# Reading a Binding Site: A Helical Minibinder against a PemK/MazF-Family Toxin

## The site and the starting design

The target was a type II toxin-antitoxin system toxin of the PemK/MazF family, from Thermococcus; the sequence used may be one domain of it. Its binding site posed a mixed chemical problem. Greasy residues (Phe69, Leu71, Val74, Val85, Val87, Val104) lay among charged ones (Glu70, Lys72, Arg82, Glu83, Lys89), so a binder had to bury the first group without stranding the second.

Target sequence: MTISLMNFLNRIPEIGGCPMEQGEIWTAPFPYFDEDGGLKYKHRPVLIISGDTMNNNGRDVVVCQISRFELKRVSALSPQLREMVRVIKNDDLDPNTSRGLRNVSMIKLFKLFTMPKTKLRNGRYIGKLKEGVITELAEKTRELF

The binder was a 69-residue helical minibinder.

Starting binder sequence: GRAELKRLFRQVIEEVIKELGVDLDPEDVMGLSPQGMNDLVDFMSRQLAGSPKLQEAVRQFKEEFRKLQ

Computed backbone of the complex, before any changes:
Amino acid sequence: MTISLMNFLNRIPEIGGCPMEQGEIWTAPFPYFDEDGGLKYKHRPVLIISGDTMNNNGRDVVVCQISRFELKRVSALSPQLREMVRVIKNDDLDPNTSRGLRNVSMIKLFKLFTMPKTKLRNGRYIGKLKEGVITELAEKTRELF
Amino acid sequence: GRAELKRLFRQVIEEVIKELGVDLDPEDVMGLSPQGMNDLVDFMSRQLAGSPKLQEAVRQFKEEFRKLQ
């Protein structure tokens, strides 16, 4: 992708005008294969869980997967992994900077991946968790290690 | 018995629906074992610790679950 095309797609100012931060929620396109074996993409929300050291000093961030809250998805998890799930709703987002979630959602802290920042910039900004929620989740994530 | 446990489990789910404003189908999880129901009730109780109505529904479920142990 040329720099000119990226600049055109980003003409609208980013919320805050700053680098990506811990607690931000973005969508990113994720590949999947349909029933015919065709490669398709579906936008999925992800939470940036990495801190300033990583976020400000490289090409990547660490994210957690977010999905729509469903009881059967929770019931399919082991008890140990359920402890690493946080149900979130729009009340958990900073209202001053957030566009909002479409659905009550769940953060799966055990679904961690490293993702290029450009993949998030090609997605859509949803919002940022309130500071108390960010602190809670960052502390909880340490229990994975 | 078991029928009363299922009724109380459904009541917990109904309070979750009210508290979160979600469109959940309780039937998705009505096939769980009593232990599976209890595990899911524990999860919901933790997520919504500040909801008095949910906590009351949880207490009633737990009382009935305990009788079946």

Structures and binding outcomes alike came from computational prediction; nothing here was measured, so treat every effect as a reasonable guess.

In the starting model, binder residues Leu20, Leu40 and Phe43 covered much of the greasy surface. Asp39 and Arg46 paired with the target's Arg82 and Glu83, and the Gln47 side chain hydrogen-bonded to the backbone of Val85 and Val87.

## Helix 2 and the charged edge of helix 3

Trial 1 made two changes: valine 29 to phenylalanine and aspartate 39 to glutamate. Val29, on helix 2, had touched the target's Leu71; Asp39, on helix 3, had formed a salt bridge with its Arg82. Note on this pair: predicted binding went up, by a large margin, and the variant became the current lead. Phe29 now covered both Leu71 and Lys72, while Glu39 kept the salt bridge. The larger aromatic surface probably helped, though the pair was not separated.

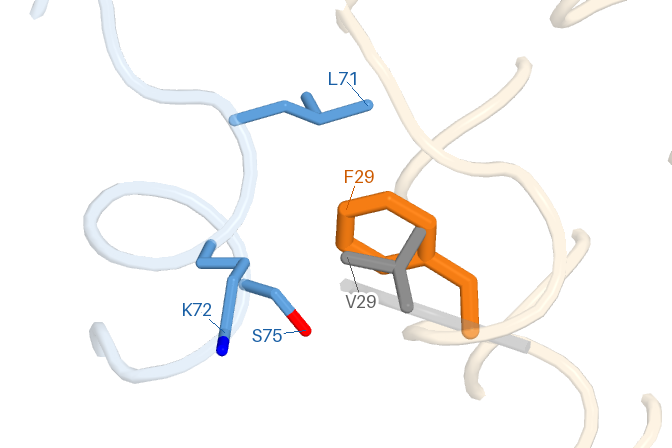
Valine 29 to phenylalanine, with the old side chain in gray, the new one in orange and the target's Leu71, Lys72 and Ser75 in blue. In every panel, a dashed line is a polar contact in that particular model; the text counts only contacts that most of the models share.

Trial 2 changed leucine 32 to glutamine and arginine 46 to valine. Leu32, in a loop, had only grazed the target's Ser75, while Arg46 had paired with Glu83. If one word had to sum up the predicted effect, it would be "worse", and the lead stood. Gln32 still grazed Ser75, but Val46 made no lasting contact. An uncharged valine cannot answer Glu83, which may explain the loss.

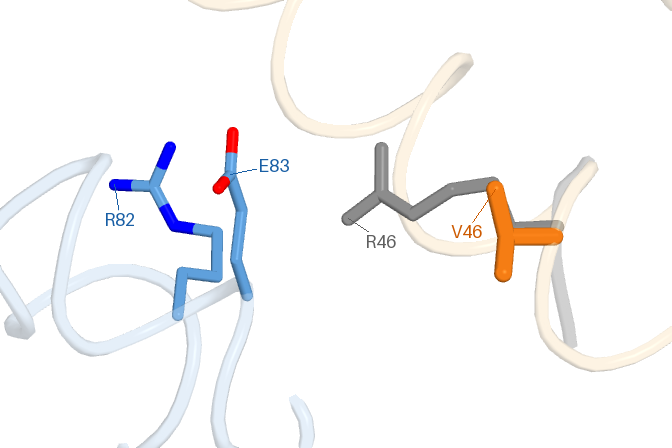
Arginine 46 to valine, beside the target's Arg82 and Glu83.

Trial 3 changed phenylalanine 29 to histidine and glycine 50 to aspartate. Phe29 had covered Leu71 and Lys72; Gly50, in a loop, had touched nothing on the target. The pair was a predicted loss for binding, so the lead stayed. His29 reached the same two residues, and Asp50 reached none. Histidine is smaller and more polar than phenylalanine, a plausible handicap against Leu71.

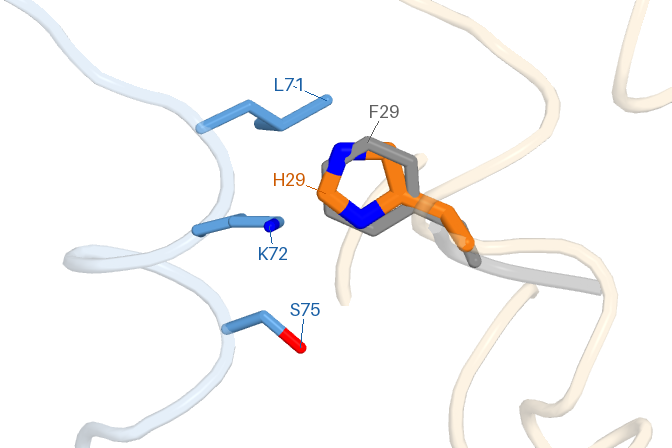
Phenylalanine 29 to histidine, beside the target's Leu71, Lys72 and Ser75.

## The inner face of helix 3

In trial 4 the binder was changed at three places: isoleucine 13 to methionine, glutamate 39 to tyrosine and leucine 40 to glutamate. Ile13 had brushed Leu71, Glu39 had paired with Arg82, and Leu40 had rested on Ser75. What followed, by prediction, was severe impairment, and the lead was kept. The model could not place this variant reliably, so no new contacts can be read. Tyr39 gave up a negative charge near Arg82, and Glu40 put one where a greasy side chain had been; either could have hurt.

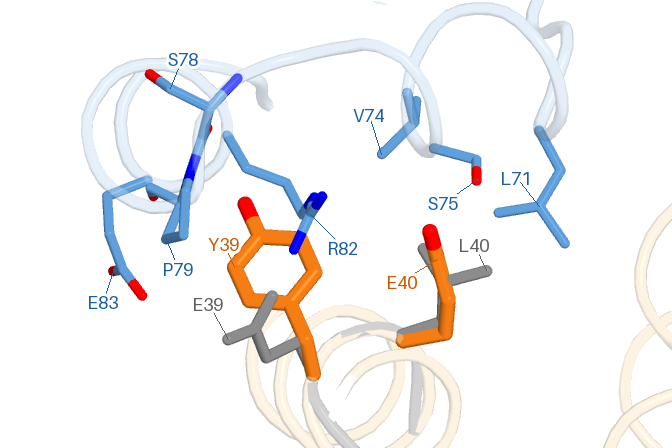
Glutamate 39 to tyrosine and leucine 40 to glutamate, laid onto the earlier design's pose near the target's Leu71, Ser75 and Arg82.

Trial 5 changed isoleucine 13 to leucine, glutamate 39 to proline and phenylalanine 43 to leucine. Phe43 had been the hub of the interface, touching the target's Phe69, Leu71, Val74, Arg82, Val85 and Val87. This variant was predicted to bind much less strongly, and the lead did not move. Its placement was again too uncertain to yield contacts. Proline tends to disrupt helices, and position 39 lies within one, which is one likely cause among the three changes.

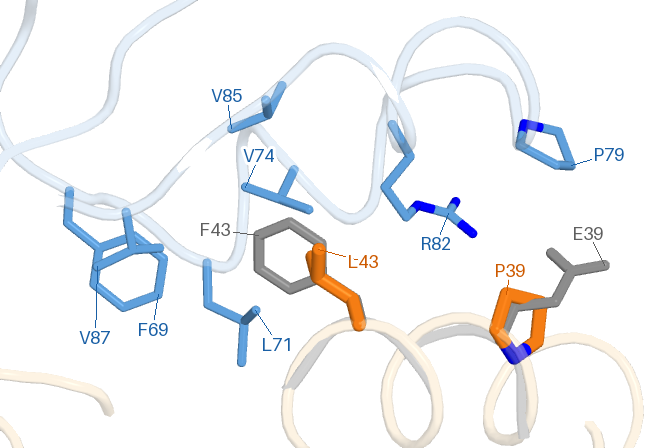
Phenylalanine 43 to leucine and glutamate 39 to proline, laid onto the earlier design's pose near the target's Phe69, Leu71, Arg82 and Val87.

Trial 6 changed phenylalanine 29 to leucine and methionine 44 to isoleucine. Met44, on helix 3, had sat against the target's Phe69. Note on this pair: predicted binding went down, steeply, and the lead remained. Leu29 still met Leu71 and Lys72, but Ile44 turned up against Leu71 instead of Phe69. Leucine lacks the aromatic ring of phenylalanine, which may have mattered, yet the contacts alone do not account for so large a drop.

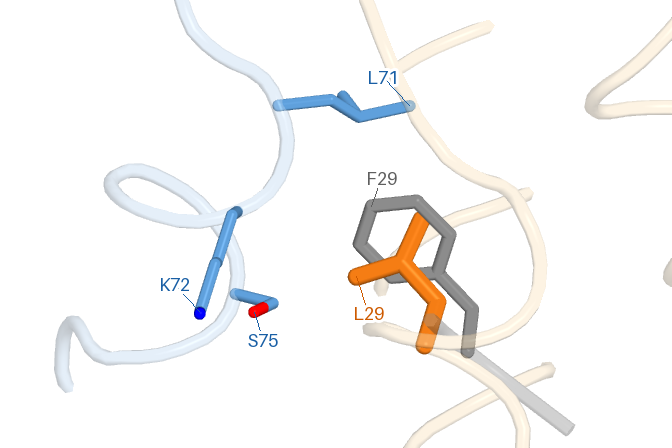
Phenylalanine 29 to leucine, beside the target's Leu71, Lys72 and Ser75.

## Helix 1 and the loop that follows it

Trial 7 changed leucine 20 to isoleucine, valine 22 to leucine and leucine 40 to tyrosine. Leu20 had spanned the target's Phe69, Lys89 and Val104; Val22 had touched Val104, and Leu40 had met Ser75. Summed up in a word, the predicted result was "worse", and by a wide margin; the lead held. No dependable pose emerged, so the model does not show which change was to blame.

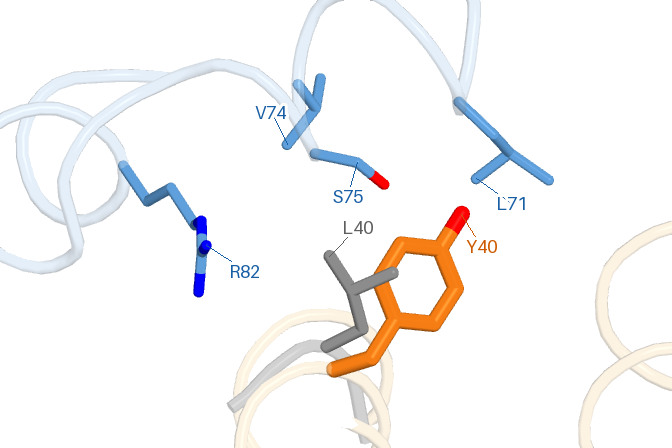
Leucine 40 to tyrosine, near the target's Leu71, Val74, Ser75 and Arg82.

Trial 8 changed leucine 20 to methionine, leucine 24 to glutamate and glutamine 47 to asparagine. Leu24 had rested on the target's Leu71, and Gln47 had hydrogen-bonded to the backbone of Val85 and Val87. The set was a heavy predicted loss for binding, and the lead was unchanged. Met20 kept only Phe69, and Asn47 only the bond to Val87. Glu24, however, gained side-chain hydrogen bonds to the backbone of Leu71 and Lys72. Asparagine is shorter than glutamine, which may explain the missing bond.

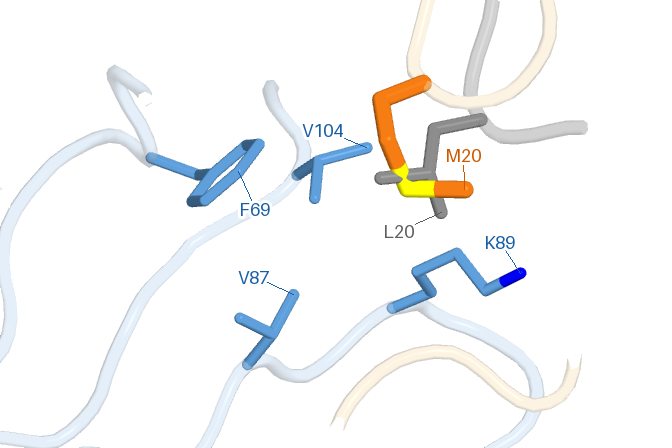
Leucine 20 to methionine, near the target's Phe69, Val87, Lys89 and Val104.

In trial 9 the binder was changed by valine 16 to phenylalanine, phenylalanine 29 to histidine and glutamate 39 to aspartate. Val16, on helix 1, had no target contact. What followed was a predicted impairment, and the lead stood. Phe16 now met the target's Phe69 and His29 kept Leu71 and Lys72, but Asp39 merely brushed Pro79 and Arg82. The smaller, more polar ring at 29 may again have been a handicap.

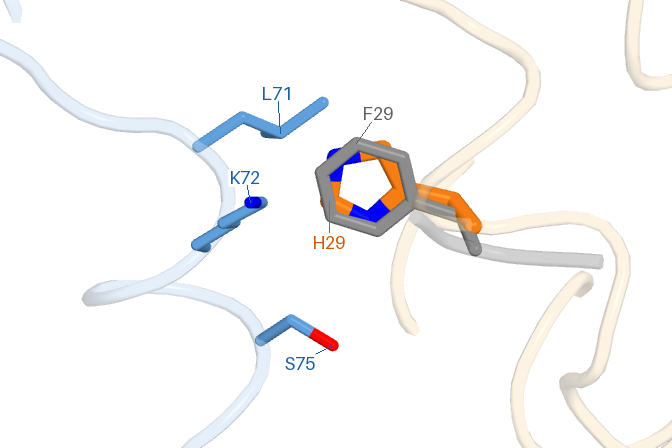
Phenylalanine 29 to histidine, beside the target's Leu71, Lys72 and Ser75.

## Helix 2 again, the first loop and the outlying positions

Trial 10 changed phenylalanine 29 to valine, glutamate 39 to aspartate and alanine 57 to leucine. Ala57, on helix 4, lay away from the target. This variant was predicted to bind far less strongly, so the lead was retained. Val29 kept Leu71 but lost Lys72, Asp39 held its salt bridge, and Leu57 touched nothing. The smaller side chain at 29 is the likeliest weakness.

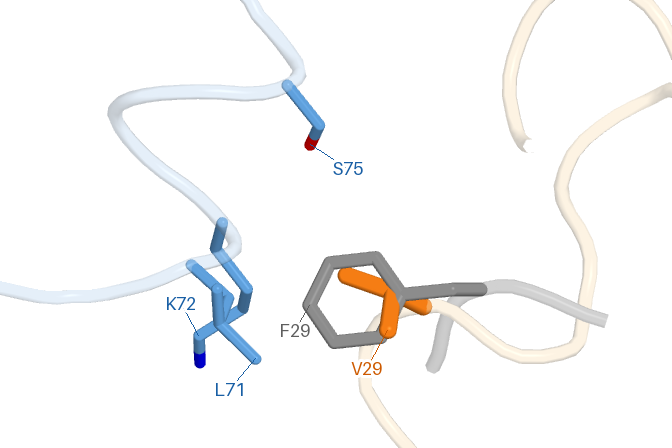
Phenylalanine 29 to valine, beside the target's Leu71, Lys72 and Ser75.

Trial 11 changed valine 22 to tryptophan and glutamate 39 to aspartate. Val22 had touched the target's Val104, and Glu39 had paired with Arg82. Note on this pair: predicted binding went down sharply, and the lead stayed. The variant had no trustworthy pose. Tryptophan is much bulkier than valine and may not have fitted.

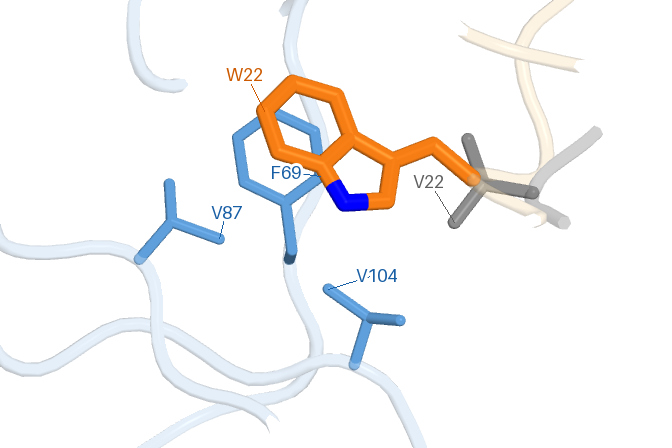
Valine 22 to tryptophan, near the target's Phe69, Val87 and Val104.

Trial 12 changed glutamine 11 to glutamate, phenylalanine 29 to valine and phenylalanine 65 to tyrosine. Only Phe29 had touched the target. In a word, the prediction was "worse", and greatly so; the lead survived. The pose was unreliable, but losing the large ring at 29 is a reasonable suspect.

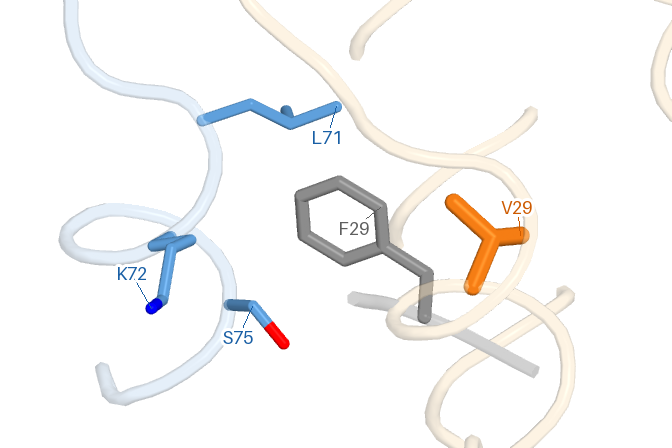
Phenylalanine 29 to valine, laid onto the earlier design's pose beside the target's Leu71, Lys72 and Ser75.

## The Leu71 backbone, Lys72 and the central pocket

Trial 13 changed isoleucine 17 to leucine, leucine 24 to glutamate and glycine 31 to serine. Of the three, only Leu24 had touched the target, at Leu71. The set was a plain predicted gain for binding and became the current lead. Glu24 hydrogen-bonded through its side chain to the backbone of Leu71 and Lys72, and Leu17 met Leu71; Ser31 touched nothing. The new polar contacts may have outweighed the loss of Glu39's salt bridge with Arg82.

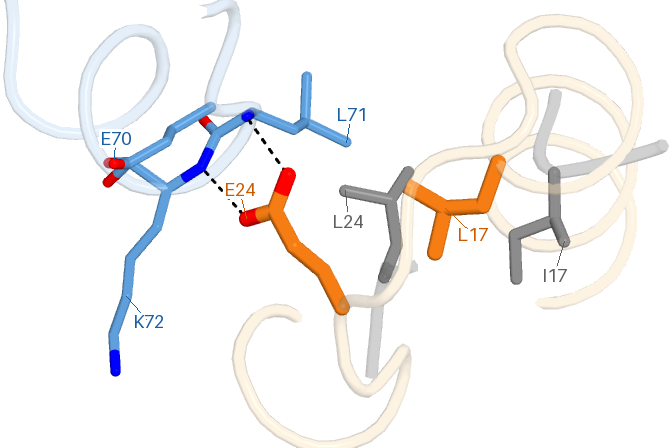
Leucine 24 to glutamate and isoleucine 17 to leucine, near the target's Glu70, Leu71 and Lys72.

In trial 14 the binder was changed by glutamine 11 to lysine, asparagine 38 to aspartate and alanine 49 to proline. None of the three positions had touched the target. What followed was no net effect on predicted binding, so the lead was kept. The new residues stayed clear of the target too, which fits the result.

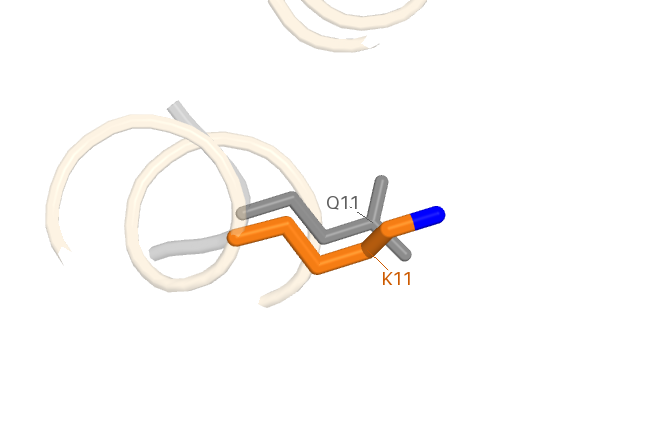
Glutamine 11 to lysine, with no target residue close enough to be drawn.

Trial 15 changed valine 16 to phenylalanine, aspartate 28 to glutamate and glycine 36 to alanine. Asp28, on helix 2, had paired with the target's Lys72; the other two had made no contact. This variant was predicted to bind more strongly, by a plain margin, and it took over as the current lead. Phe16 covered Phe69, Glu28 preserved the salt bridge, and Ala36 skimmed Arg82. Added greasy contact at Phe69 is a likely contributor.

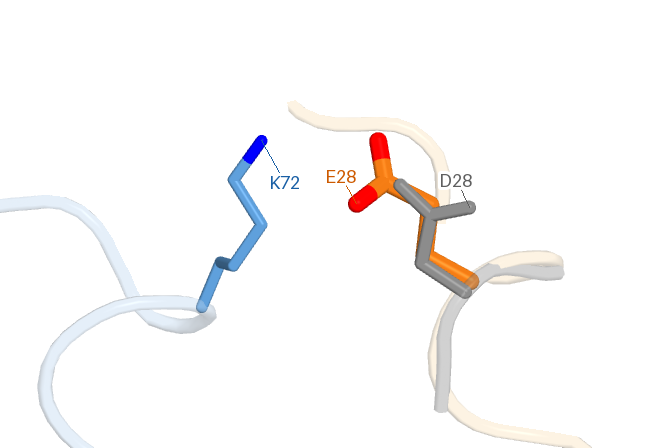
Aspartate 28 to glutamate, beside the target's Lys72.

Trial 16 changed leucine 20 to isoleucine, leucine 32 to phenylalanine and phenylalanine 43 to isoleucine. Leu20 had met Phe69, Val87 and Lys89, and Phe43 had met Phe69, Leu71, Val74, Val85 and Val87. Note on this set: predicted binding went down, very markedly, and the lead stood. Ile20 kept only Phe69, while Ile43 touched Arg82 and Glu83 instead of the greasy cluster. Phe32 did gain Ser75. Isoleucine is smaller than phenylalanine and probably filled the pocket less well.

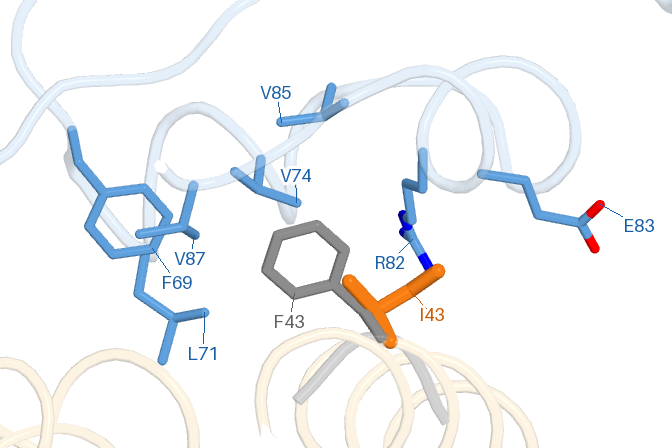
Phenylalanine 43 to isoleucine, near the target's Phe69, Leu71, Val74, Arg82 and Val87.

The best design overall was therefore the one from trial 15, predicted to bind far better than the start.

Best binder sequence: GRAELKRLFRQVIEEFLKELGVDEDPEEFMSLSPQAMNELVDFMSRQLAGSPKLQEAVRQFKEEFRKLQ

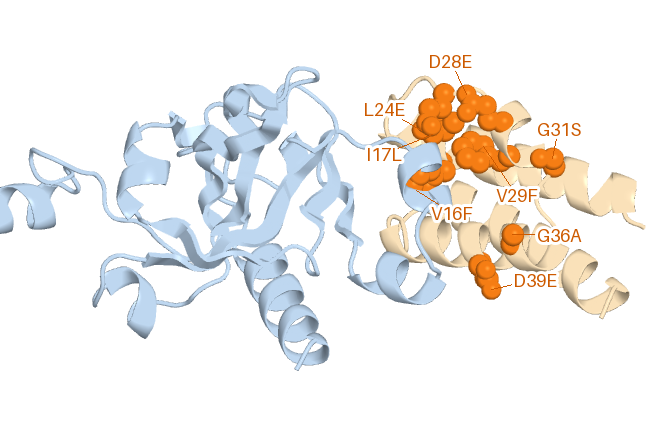
The whole final complex, with the target in pale blue, the binder in pale orange and the side chains that differ from the start as orange spheres.

## What this target wants from a binder

The predictions favor a large aromatic at binder position 43, set among the target's Phe69, Leu71, Val74, Val85 and Val87. Leucine and isoleucine there both came with large predicted losses, though always alongside other changes. Position 29 also favors phenylalanine, over Leu71 and Lys72: valine, leucine and histidine all accompanied poorer predictions. Leucine at 20 and 40 and a modest valine at 22 look worth keeping, with the same caveat about combined changes.

Around this core, the polar groups need partners. An acid at 28 suits Lys72, arginine at 46 suits Glu83, and glutamine at 47 suits the backbone of Val85 and Val87. Glutamate at 24 can serve the backbone of Leu71 and Lys72, but it appeared in both a losing and a winning set, so its own value is unsettled. So is that of phenylalanine at 16, for the same reason. Glutamate at 39 remains the safest choice tried, yet its salt bridge with Arg82 was absent from the best model and cannot be called essential.

The things to avoid, as the predictions have it, are shrinking the aromatics, placing proline within helix 3, and crowding position 22. Changes far from the target, such as those at 11, 38 and 49 in trial 14, offer little leverage on predicted binding.